Researcher: The target is a bacterial DUF1330 domain-containing protein: MAAYCFFDVREVTDPVKLDQYKNGVLATVQQHGGRYLLLGGQCDRVEGTWQPVTPVLIQFPSLEQAYKWYNSEAYKPLKALRLAATSGDAVFMESVPSDFVRDG

The starting antibody Fv, numbered sequentially along each chain, is: VH: QVQLVQSGAEVKKPGASVKVSCKASGYTFDDNALNWMRQAPGQGLEWMGWILFDSGETTYADKFQGRVTFTLDTSISTAYMELSRLRSDDTAVYYCARLDPIGIGEIEEYWGQGTLVTVSS VL: DVVMTQSPLSLPVTLGQPASISCRSSQSLDNPLDIIFVHWYLQKPGQSPQLLIYLGSKRVSGVPDRFSGSGSGTDFTLKISRVEAEDVGVYYCMQSFGTEDTFGQGTKLEIK

In silico complex, binder last:
């Protein structure tokens, strides 16, 4: 099962630290086999009250691999920069199992 | 210091397979992606895919899907690239490479020395 | 997937003069976060490729400041302000925007 790490950056309180974060985060994601699927694209709220502001979505090969990245020594100082520079939320989600198939 | 040392040159006939090794030293316990590239004589670089060192998860470029397999022997810190059903246009130097973050916002990229694979009848 | 097209393919340069290498992608690489997914490599004669510029403009440690990168959309440029003898080799752009990494064809820089 793949993992999907969703980040919604609602507010940037320190643009300099965020820029430092952006400069380093891609390498740590690539180091752990991650791929960006969303990079702050447009969000159209179709219903309800939740409105993501700056959505980022990273796919990892597994939830275990996503946590290895998130807790890695390479990512820890970048995580500190992001948390100091922004407010928002993050959730990690799993795909359906790889054997999830509709019989045809 | 990360160092990638590859196996020696190989000569193969069309239809055969080749297995190139890439031995890593100076690694950390991080699950690092190891990339494979090739370069045909007088031509540019071509990305083949990657493998994660400790988990063995793989991604293959579409062009090589079904012909290439990446594997690991973690007991000797060695990755392998096997390419099957070789053709003359598979003649190339094959490289392994990895990217290491070395500080906040800084990176290094390490390449093996390359392995020449010659496919000829 | 994304095709990278370099020009020129051959670049003879006089020592001390500037050089410029262009790379064009088959689709826009723009994104709302302004991350430049283009990287530049130098392969010196007889050597493995080495990364020079990361994320469009960031010099890798040890790369002289005479190397600079820029670009957006579909157009990306590597500049060398004053070419030195050690700069001889083949330069490649590479994109990591799509699902597969792809390289340009290479630009052979040589001293005329």
């Amino acid at each position: 099962m793949a993992a999907y790490c969703f980040f919604d950056v609602r507010e940037v309180t320190d643009p300099v630290k965020l820029d430092q974060y952006k400069n380093g985060v891609l390498a740590t994601v690539q180091q752990h086999g991650g791929r960006y699927l969303l990079l702050g694209g447009q969000c159209d709220r179709v219903e309800g009250t939740w409105q993501p502001v700056t959505p980022v979505l990273i796919q990892f090969p597994s939830l275990e691999q996503a946590y290895k990245w998130y807790n890695s020594e390479a990512y820890k100082p970048l995580k500190a920069l992001r948390l100091a520079a922004t407010s928002g939320d993050a959730v990690f989600m799993e795909s359906v199992p790889s054997d999830f198939v509709r019989d045809g | 210091q990360v160092q990638l040392v590859q196996s020696g040159a190989e000569v193969k006939k069309p239809g055969a397979s080749v297995k190139v090794s890439c031995k890593a030293s100076g690694y950390t316990f991080d699950d690092n992606a190891l990339n494979w590239m090739r370069q045909a004589p007088g031509q540019g670089l071509e990305w083949m895919g990657w493998i994660l060192f400790d988990s063995g998860e793989t991604t293959y470029a579409d062009k090589f899907q079904g012909r290439v397999t990446f594997t690991l022997d973690t007991s000797i810190s060695t990755a392998y690239m096997e390419l099957s059903r070789l053709r003359s246009d598979d003649t190339a130097v094959y490289y392994c490479a990895r990217l290491d973050p070395i500080g906040i916002g800084e990176i290094e990229e390490y390449w093996g020395q390359g392995t020449l694979v010659t496919v000829s009848s | 997937d994304v095709v990278m097209t370099q020009s020129p393919l051959s670049l003879p340069v006089t020592l001390g003069q500037p050089a410029s290498i262009s790379c064009r992608s088959s689709q826009s690489l723009d994104n709302p976060l302004d991350i430049i997914f283009v990287h530049w490599y130098l392969q010196k004669p007889g050597q493995s490729p080495q990364l020079l510029i990361y994320l469009g403009s960031k010099r890798v440690s040890g790369v002289p400041d005479r190397f600079s990168g820029s670009g957006s959309g579909t157009d990306f440029t590597l500049k060398i302000s004053r070419v030195e003898a050690e700069d001889v080799g083949v330069y490649y752009c590479m994109q990591s925007f799509g699902t597969e990494d792809t390289f340009g064809q290479g630009t052979k820089l040589e001293i005329k």

Modeller: All structures and binding outcomes here are computed predictions, not measurements.

Researcher: What happens with VL Lys58 to Ser?

Modeller: This variant is expected to be a far weaker binder, so the starting design remains our template. In CDR-L2, Lys58 lies against the target's Asn23 and hydrogen bonds to it. Serine is probably too short to do the same, but the variant has no reliable modelled pose in which to check that.

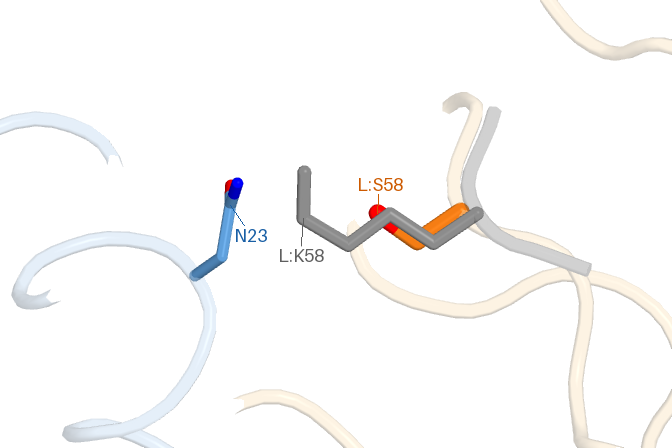
VL Lys58 to Ser beside target Asn23, with the old side chain gray, the new one orange and target residues blue. Dashes in these pictures mark polar contacts in a single prediction; only those that persist from model to model count as bonds in the text.

Researcher: And VL Phe37 to Leu, in CDR-L1?

Modeller: That swap is predicted to boost binding greatly, and the variant becomes the template. Leucine touches target Leu26 and Leu39, just as phenylalanine does, but its neighbours change. VL Ile35 gains contact with target Lys22 and Leu39, while VL Leu33 trades target Gly40 for Thr54. A smaller hydrophobic side chain may let the loop settle more closely against this patch.

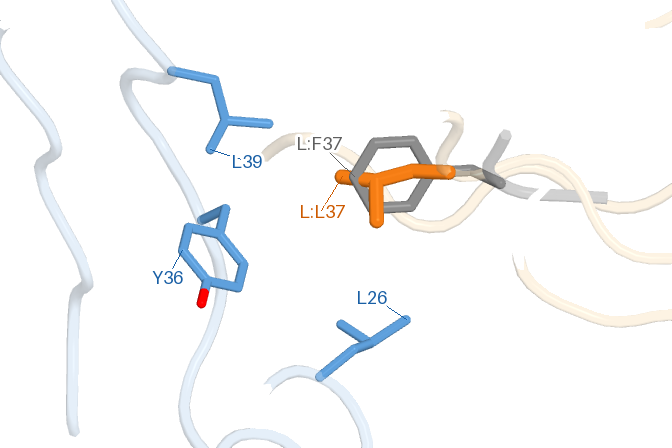
VL Phe37 to Leu with target Leu26, Tyr36 and Leu39.

Researcher: What about VL Leu33 to Arg, in the same loop?

Modeller: Predicted binding diminishes sharply, and the template stays. Leu33 rests against target Leu39 and Thr54, and its backbone hydrogen bonds to target Lys22. The arginine variant cannot be placed with confidence, so its contacts are unknown. A long, positively charged side chain plausibly suits neither the nonpolar surface nor the nearby lysine.

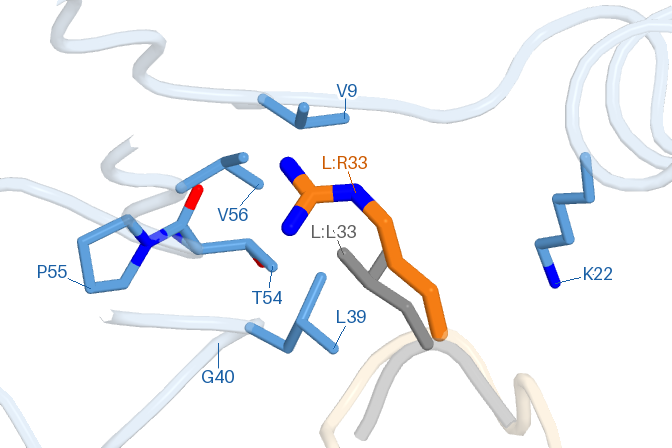
VL Leu33 to Arg, laid onto the template's pose, near target Lys22, Leu39, Gly40 and Thr54.

Researcher: How does VH Asp31 to Glu fare?

Modeller: Expected binding is about the same, so the swap is not kept. This CDR-H1 aspartate only grazes target Gln31, His32, Gln65 and Lys68. The longer glutamate reaches His32 and hydrogen bonds to it, which shows that an added contact need not bring a predicted gain.

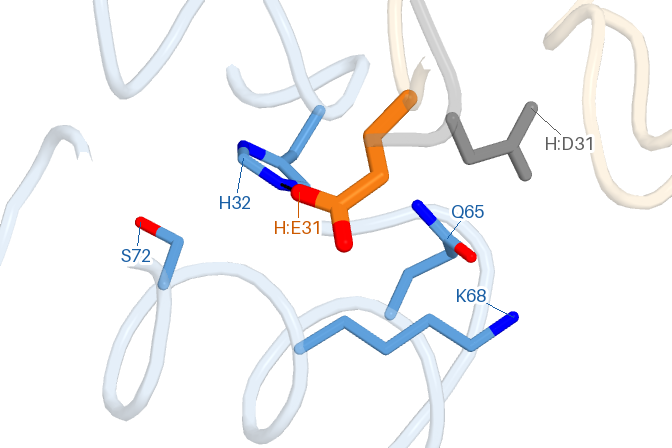
VH Asp31 to Glu near target His32, Gln65 and Lys68.

Researcher: Suppose VH Ile102 to Ser comes together with VL Leu37 to Phe.

Modeller: The pair is predicted to diminish binding and is dropped. VH position 102 has no stable target contact with either residue. The restored VL phenylalanine still meets target Leu26 and Leu39, but VL Phe97 loses that Leu39, and VL Glu100 loses its backbone hydrogen bond to target Arg35. The earlier single swap makes phenylalanine the likelier cause, though serine may contribute.

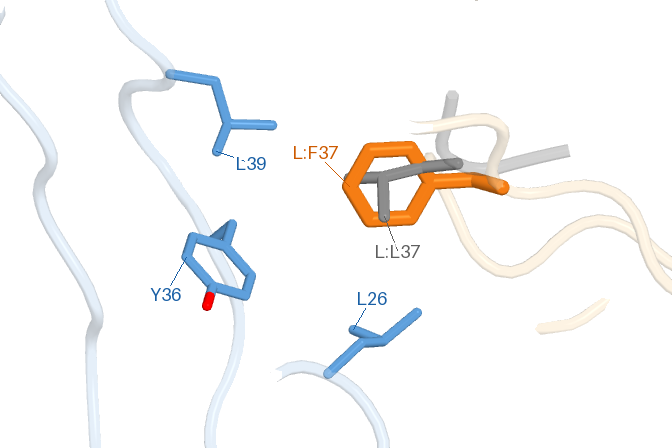
VL Leu37 to Phe with target Leu26, Tyr36 and Leu39.

Researcher: What does VL Asp101 to Glu do in CDR-L3?

Modeller: It is expected to make a weaker binder, so aspartate stays. Asp101 forms a salt bridge with target Arg35, whereas glutamate merely brushes target Gln30. VL Phe97 also loses target Tyr36 and Leu37, and VL Ile35 loses target Leu39, although VH Leu52 gains target Gly33. Since the charge is unchanged, the salt bridge seems to depend on side-chain length.

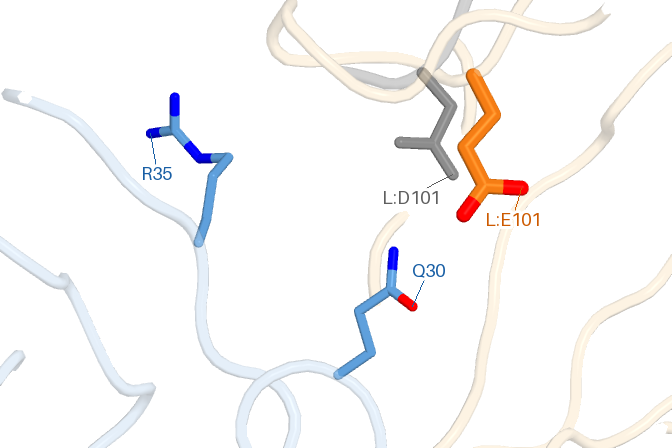
VL Asp101 to Glu with target Gln30 and Arg35.

Researcher: And VH Asp31 to Val with VH Pro101 to Val?

Modeller: Together they are predicted to diminish binding, and neither is kept. VH position 31 remains marginal. In CDR-H3, Val101 retains proline's contacts with target Ala27, Thr28 and Gln31 and adds Ala74. Hydrogen bonds to target Gln65 and Gln31 appear elsewhere, but VH Asn32 stops resting against Gln31, and VL Ile35 leaves target Lys22 and Leu39. These mixed changes do not single out either swap.

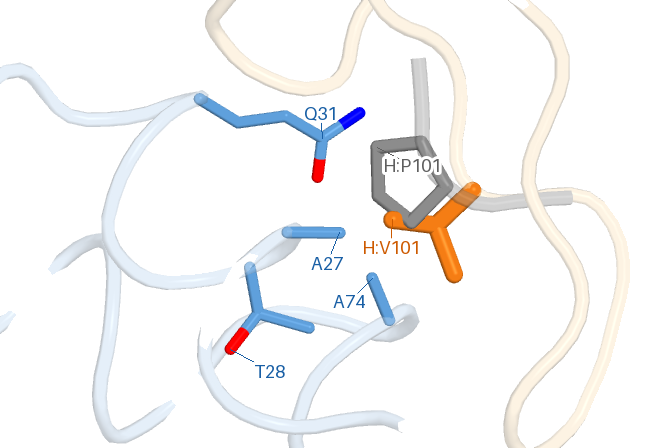
VH Pro101 to Val with target Ala27, Thr28, Gln31 and Ala74.

Researcher: How about VH Glu57 to Asp plus VL Glu100 to His?

Modeller: A weaker binder is expected, leaving the template as it is. In CDR-H2, Glu57 touches target Pro61 and hydrogen bonds to Ser62, while the shorter aspartate keeps only Pro61. VL His100 preserves the backbone bond to target Arg35, but neighbouring VL Thr99 loses its own. Either loss could matter.

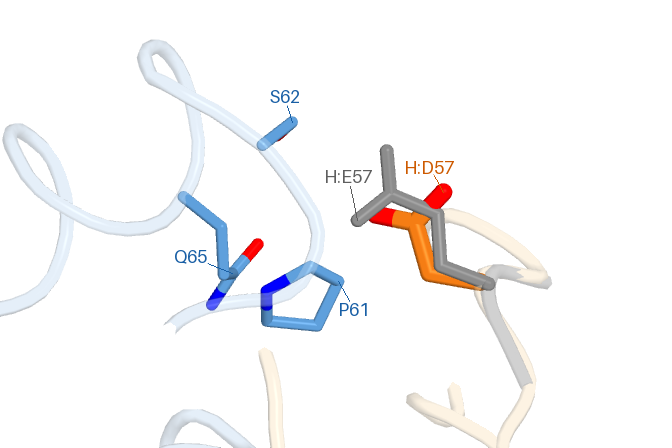
VH Glu57 to Asp near target Pro61, Ser62 and Gln65.

Researcher: What comes of VL Asn31 to Trp?

Modeller: Predicted binding is essentially unchanged, and asparagine stays. Both residues contact target Leu39 from CDR-L1. Elsewhere, VH Leu52 gains target Gly33 and VL Ile35 loses Leu39. The position appears to have room for a large ring without benefiting from it.

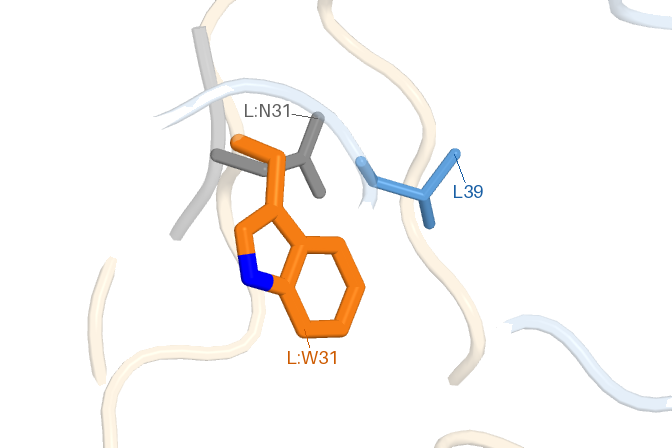
VL Asn31 to Trp beside target Leu39.

Researcher: And VL Phe97 to Arg?

Modeller: This is predicted to diminish binding, so it is set aside. The CDR-L3 phenylalanine lies across Tyr36, Leu37 and Leu39 on a target strand, while arginine only skims target Arg35 and Tyr36. That hydrophobic stretch probably suits an aromatic ring better than a positive charge, particularly with the target's own arginine nearby.

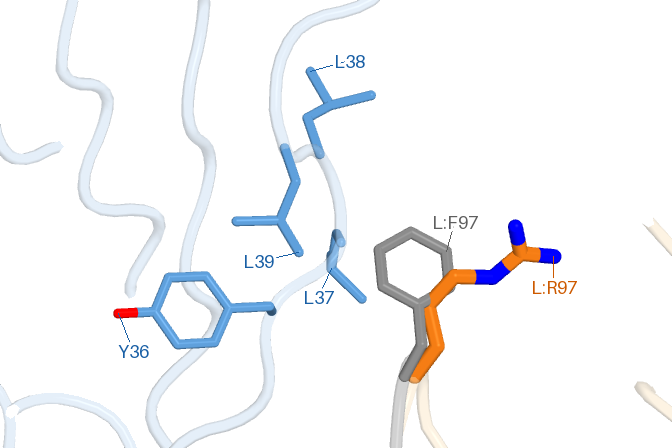
VL Phe97 to Arg with target Tyr36, Leu37, Leu38 and Leu39.

Researcher: What about VL Leu29 to Phe with VL Ile35 to Met?

Modeller: This variant is expected to be a stronger binder, and both CDR-L1 swaps enter the template. Where Ile35 touches target Lys22 and Leu39, methionine reaches Val25, Leu26 and Tyr36. VL Leu37 also gains target Tyr36. The flexible, unbranched methionine may fit better between the target's helix and strand. VL position 29 makes no lasting target contact either way, but it could shape the loop, so the credit belongs to the pair.

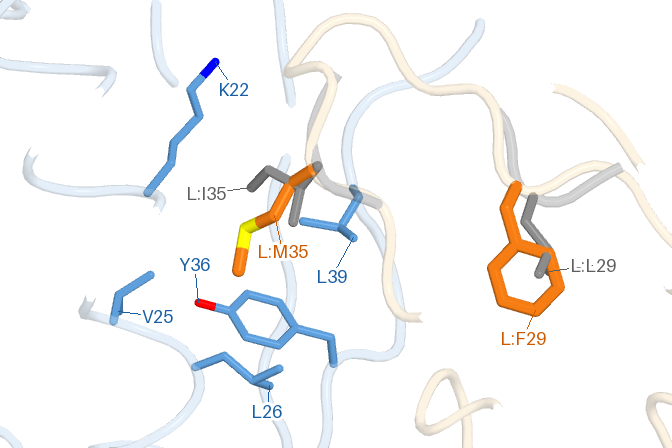
VL Ile35 to Met and VL Leu29 to Phe with target Lys22, Val25, Leu26, Tyr36 and Leu39.

Researcher: How does VL Gly98 to Leu compare with that template?

Modeller: It is expected to be a weaker binder, so glycine stays. Gly98 uses its backbone to hydrogen bond with target Arg35 and the backbone of Tyr36. Leucine loses those bonds and hardly meets Arg35. VH Trp50 also loses target Gly34 and Arg35, and VL Met35 shifts from target Val25 to Leu39. A side chain here may hold CDR-L3 away from the strand.

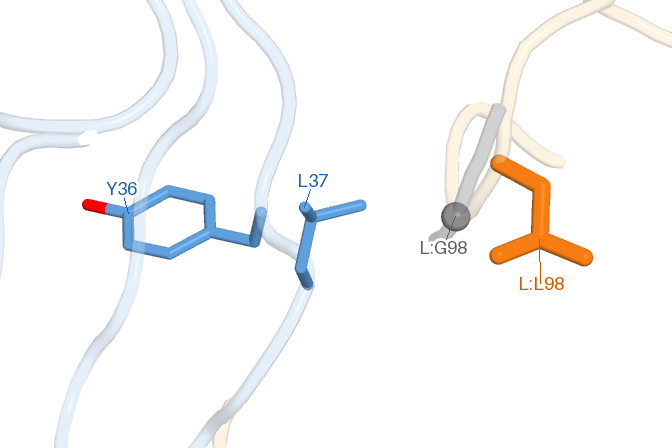
VL Gly98 to Leu beside target Tyr36 and Leu37.

Researcher: And VL Leu33 to Gly combined with VL Gly98 to Tyr?

Modeller: The combination is predicted to diminish binding greatly and is not kept. No dependable pose emerges, so I can only infer why. Glycine removes the side chain that meets target Leu39 and Thr54, while tyrosine adds bulk where the backbone bonds to target Arg35 and Tyr36. Their effects cannot be separated.

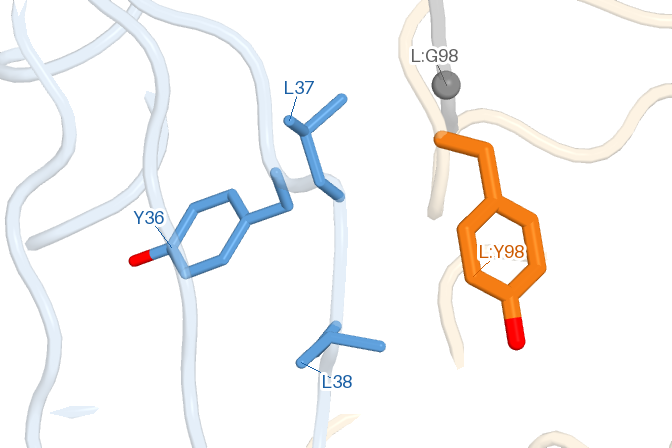
VL Gly98 to Tyr with target Tyr36, Leu37 and Leu38.

Researcher: What happens with VL Leu33 to Ile and VL Tyr54 to Ala?

Modeller: Expected binding holds about level, and the template is unchanged. Isoleucine keeps the backbone bond to target Lys22 and the contacts with Leu39 and Thr54, and adds Val56. The backbone of VL Asp34 also bonds to Lys22. The framework tyrosine only grazes target Asn23 in this template, and alanine makes no persistent contact. Both swaps seem tolerated, though opposing effects could cancel.

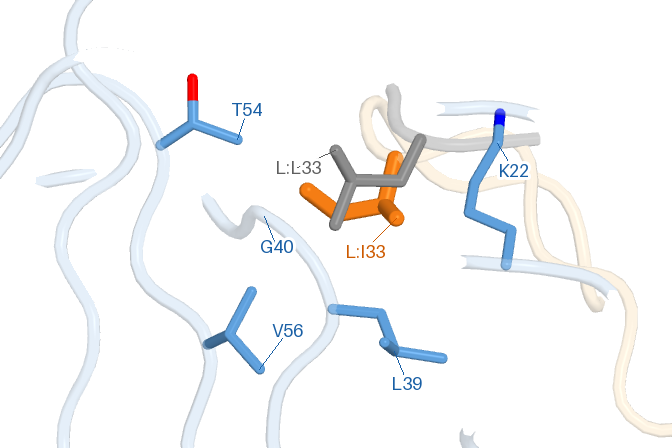
VL Leu33 to Ile with target Lys22, Leu39, Thr54 and Val56.

Researcher: What about VL Gly98 to Gln?

Modeller: Predicted binding diminishes, so glycine is retained. Glutamine loses the backbone bonds to target Arg35 and Tyr36 and finds no stable replacement. Again VH Trp50 loses target Gly34 and Arg35, and VL Met35 leaves target Val25, this time for Lys22. With polar and nonpolar replacements behaving alike, the likely issue is space or backbone shape.

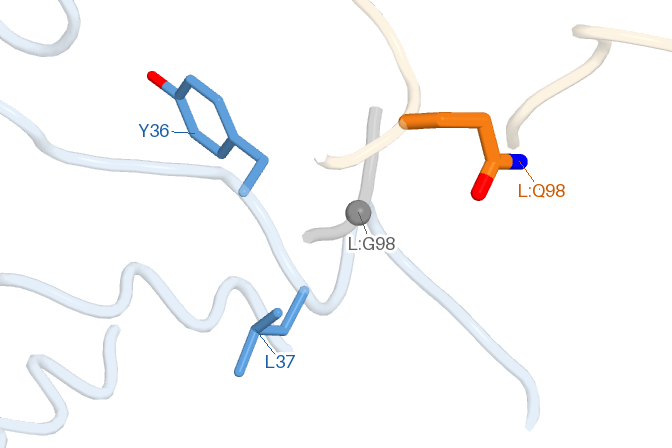
VL Gly98 to Gln beside target Tyr36 and Leu37.

Researcher: And VL Pro32 to Val with VL Leu55 to Trp?

Modeller: That variant is expected to be a weaker binder and is not carried forward. Valine touches target Thr54 instead of proline's partner, Gly40. In CDR-L2, Leu55 meets target Asn23 and Leu26, whereas tryptophan meets Leu26 and Tyr36 and hydrogen bonds to the Lys22 backbone. VL Met35 moves from target Val25 and Leu26 to Lys22 and Leu39, and VH Ile104 loses target Leu81. Tryptophan may crowd the methionine, or losing proline may loosen CDR-L1.

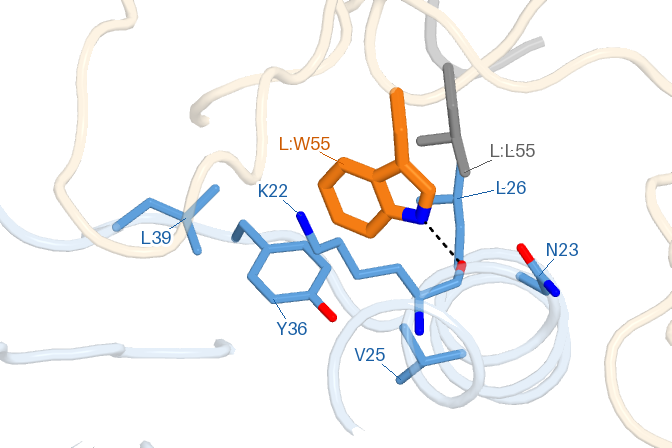
VL Leu55 to Trp with target Lys22, Asn23, Val25, Leu26 and Tyr36.

Researcher: Which design ranks best overall?

Modeller: The template carrying VL Leu29 to Phe, VL Ile35 to Met and VL Phe37 to Leu, which is expected to be a far stronger binder than the start. Its modelled interface is confident, and its sequence is: VH: QVQLVQSGAEVKKPGASVKVSCKASGYTFDDNALNWMRQAPGQGLEWMGWILFDSGETTYADKFQGRVTFTLDTSISTAYMELSRLRSDDTAVYYCARLDPIGIGEIEEYWGQGTLVTVSS VL: DVVMTQSPLSLPVTLGQPASISCRSSQSFDNPLDMILVHWYLQKPGQSPQLLIYLGSKRVSGVPDRFSGSGSGTDFTLKISRVEAEDVGVYYCMQSFGTEDTFGQGTKLEIK

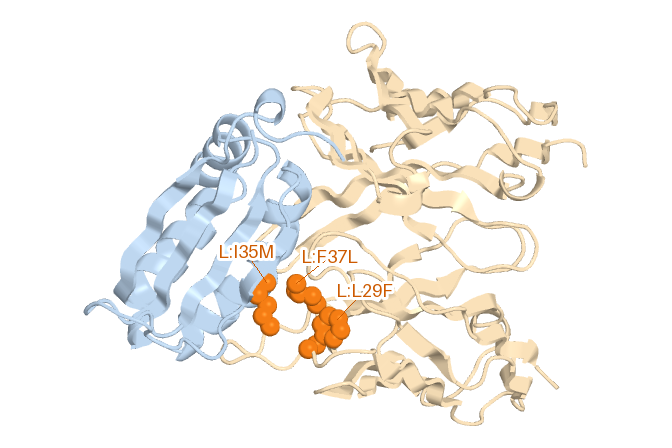
The whole final complex, with the target pale blue, the binder pale orange and side chains that differ from the start as orange spheres.

Researcher: So what does this target want from a binder?

Modeller: The predictions favor medium-sized hydrophobic side chains over the target patch around Val25, Leu26, Tyr36 and Leu39. That means leucine rather than phenylalanine at VL 37, leucine or perhaps isoleucine at VL 33, and VL Met35 paired with VL Phe29. Along the target strand, they favor aromatic VL Phe97, glycine at VL 98 for close backbone hydrogen bonding, and the short acid VL Asp101 opposite target Arg35. Beside target Asn23, VL Lys58 is strongly preferred to serine.

VH supplies the rest of the modelled interface through Trp50, Leu52, Pro101 and Ile104, the Ala33 backbone bond to target Gln31, and the Asp54 salt bridge to target Lys68, though no variant isolates these.

The predictions argue against arginine at VL 33 or 97, a side chain at VL 98, and a longer acid at VL 101. They also favor judging each swap by its effect on neighbouring contacts, because a new contact in one place often comes with a loss in another.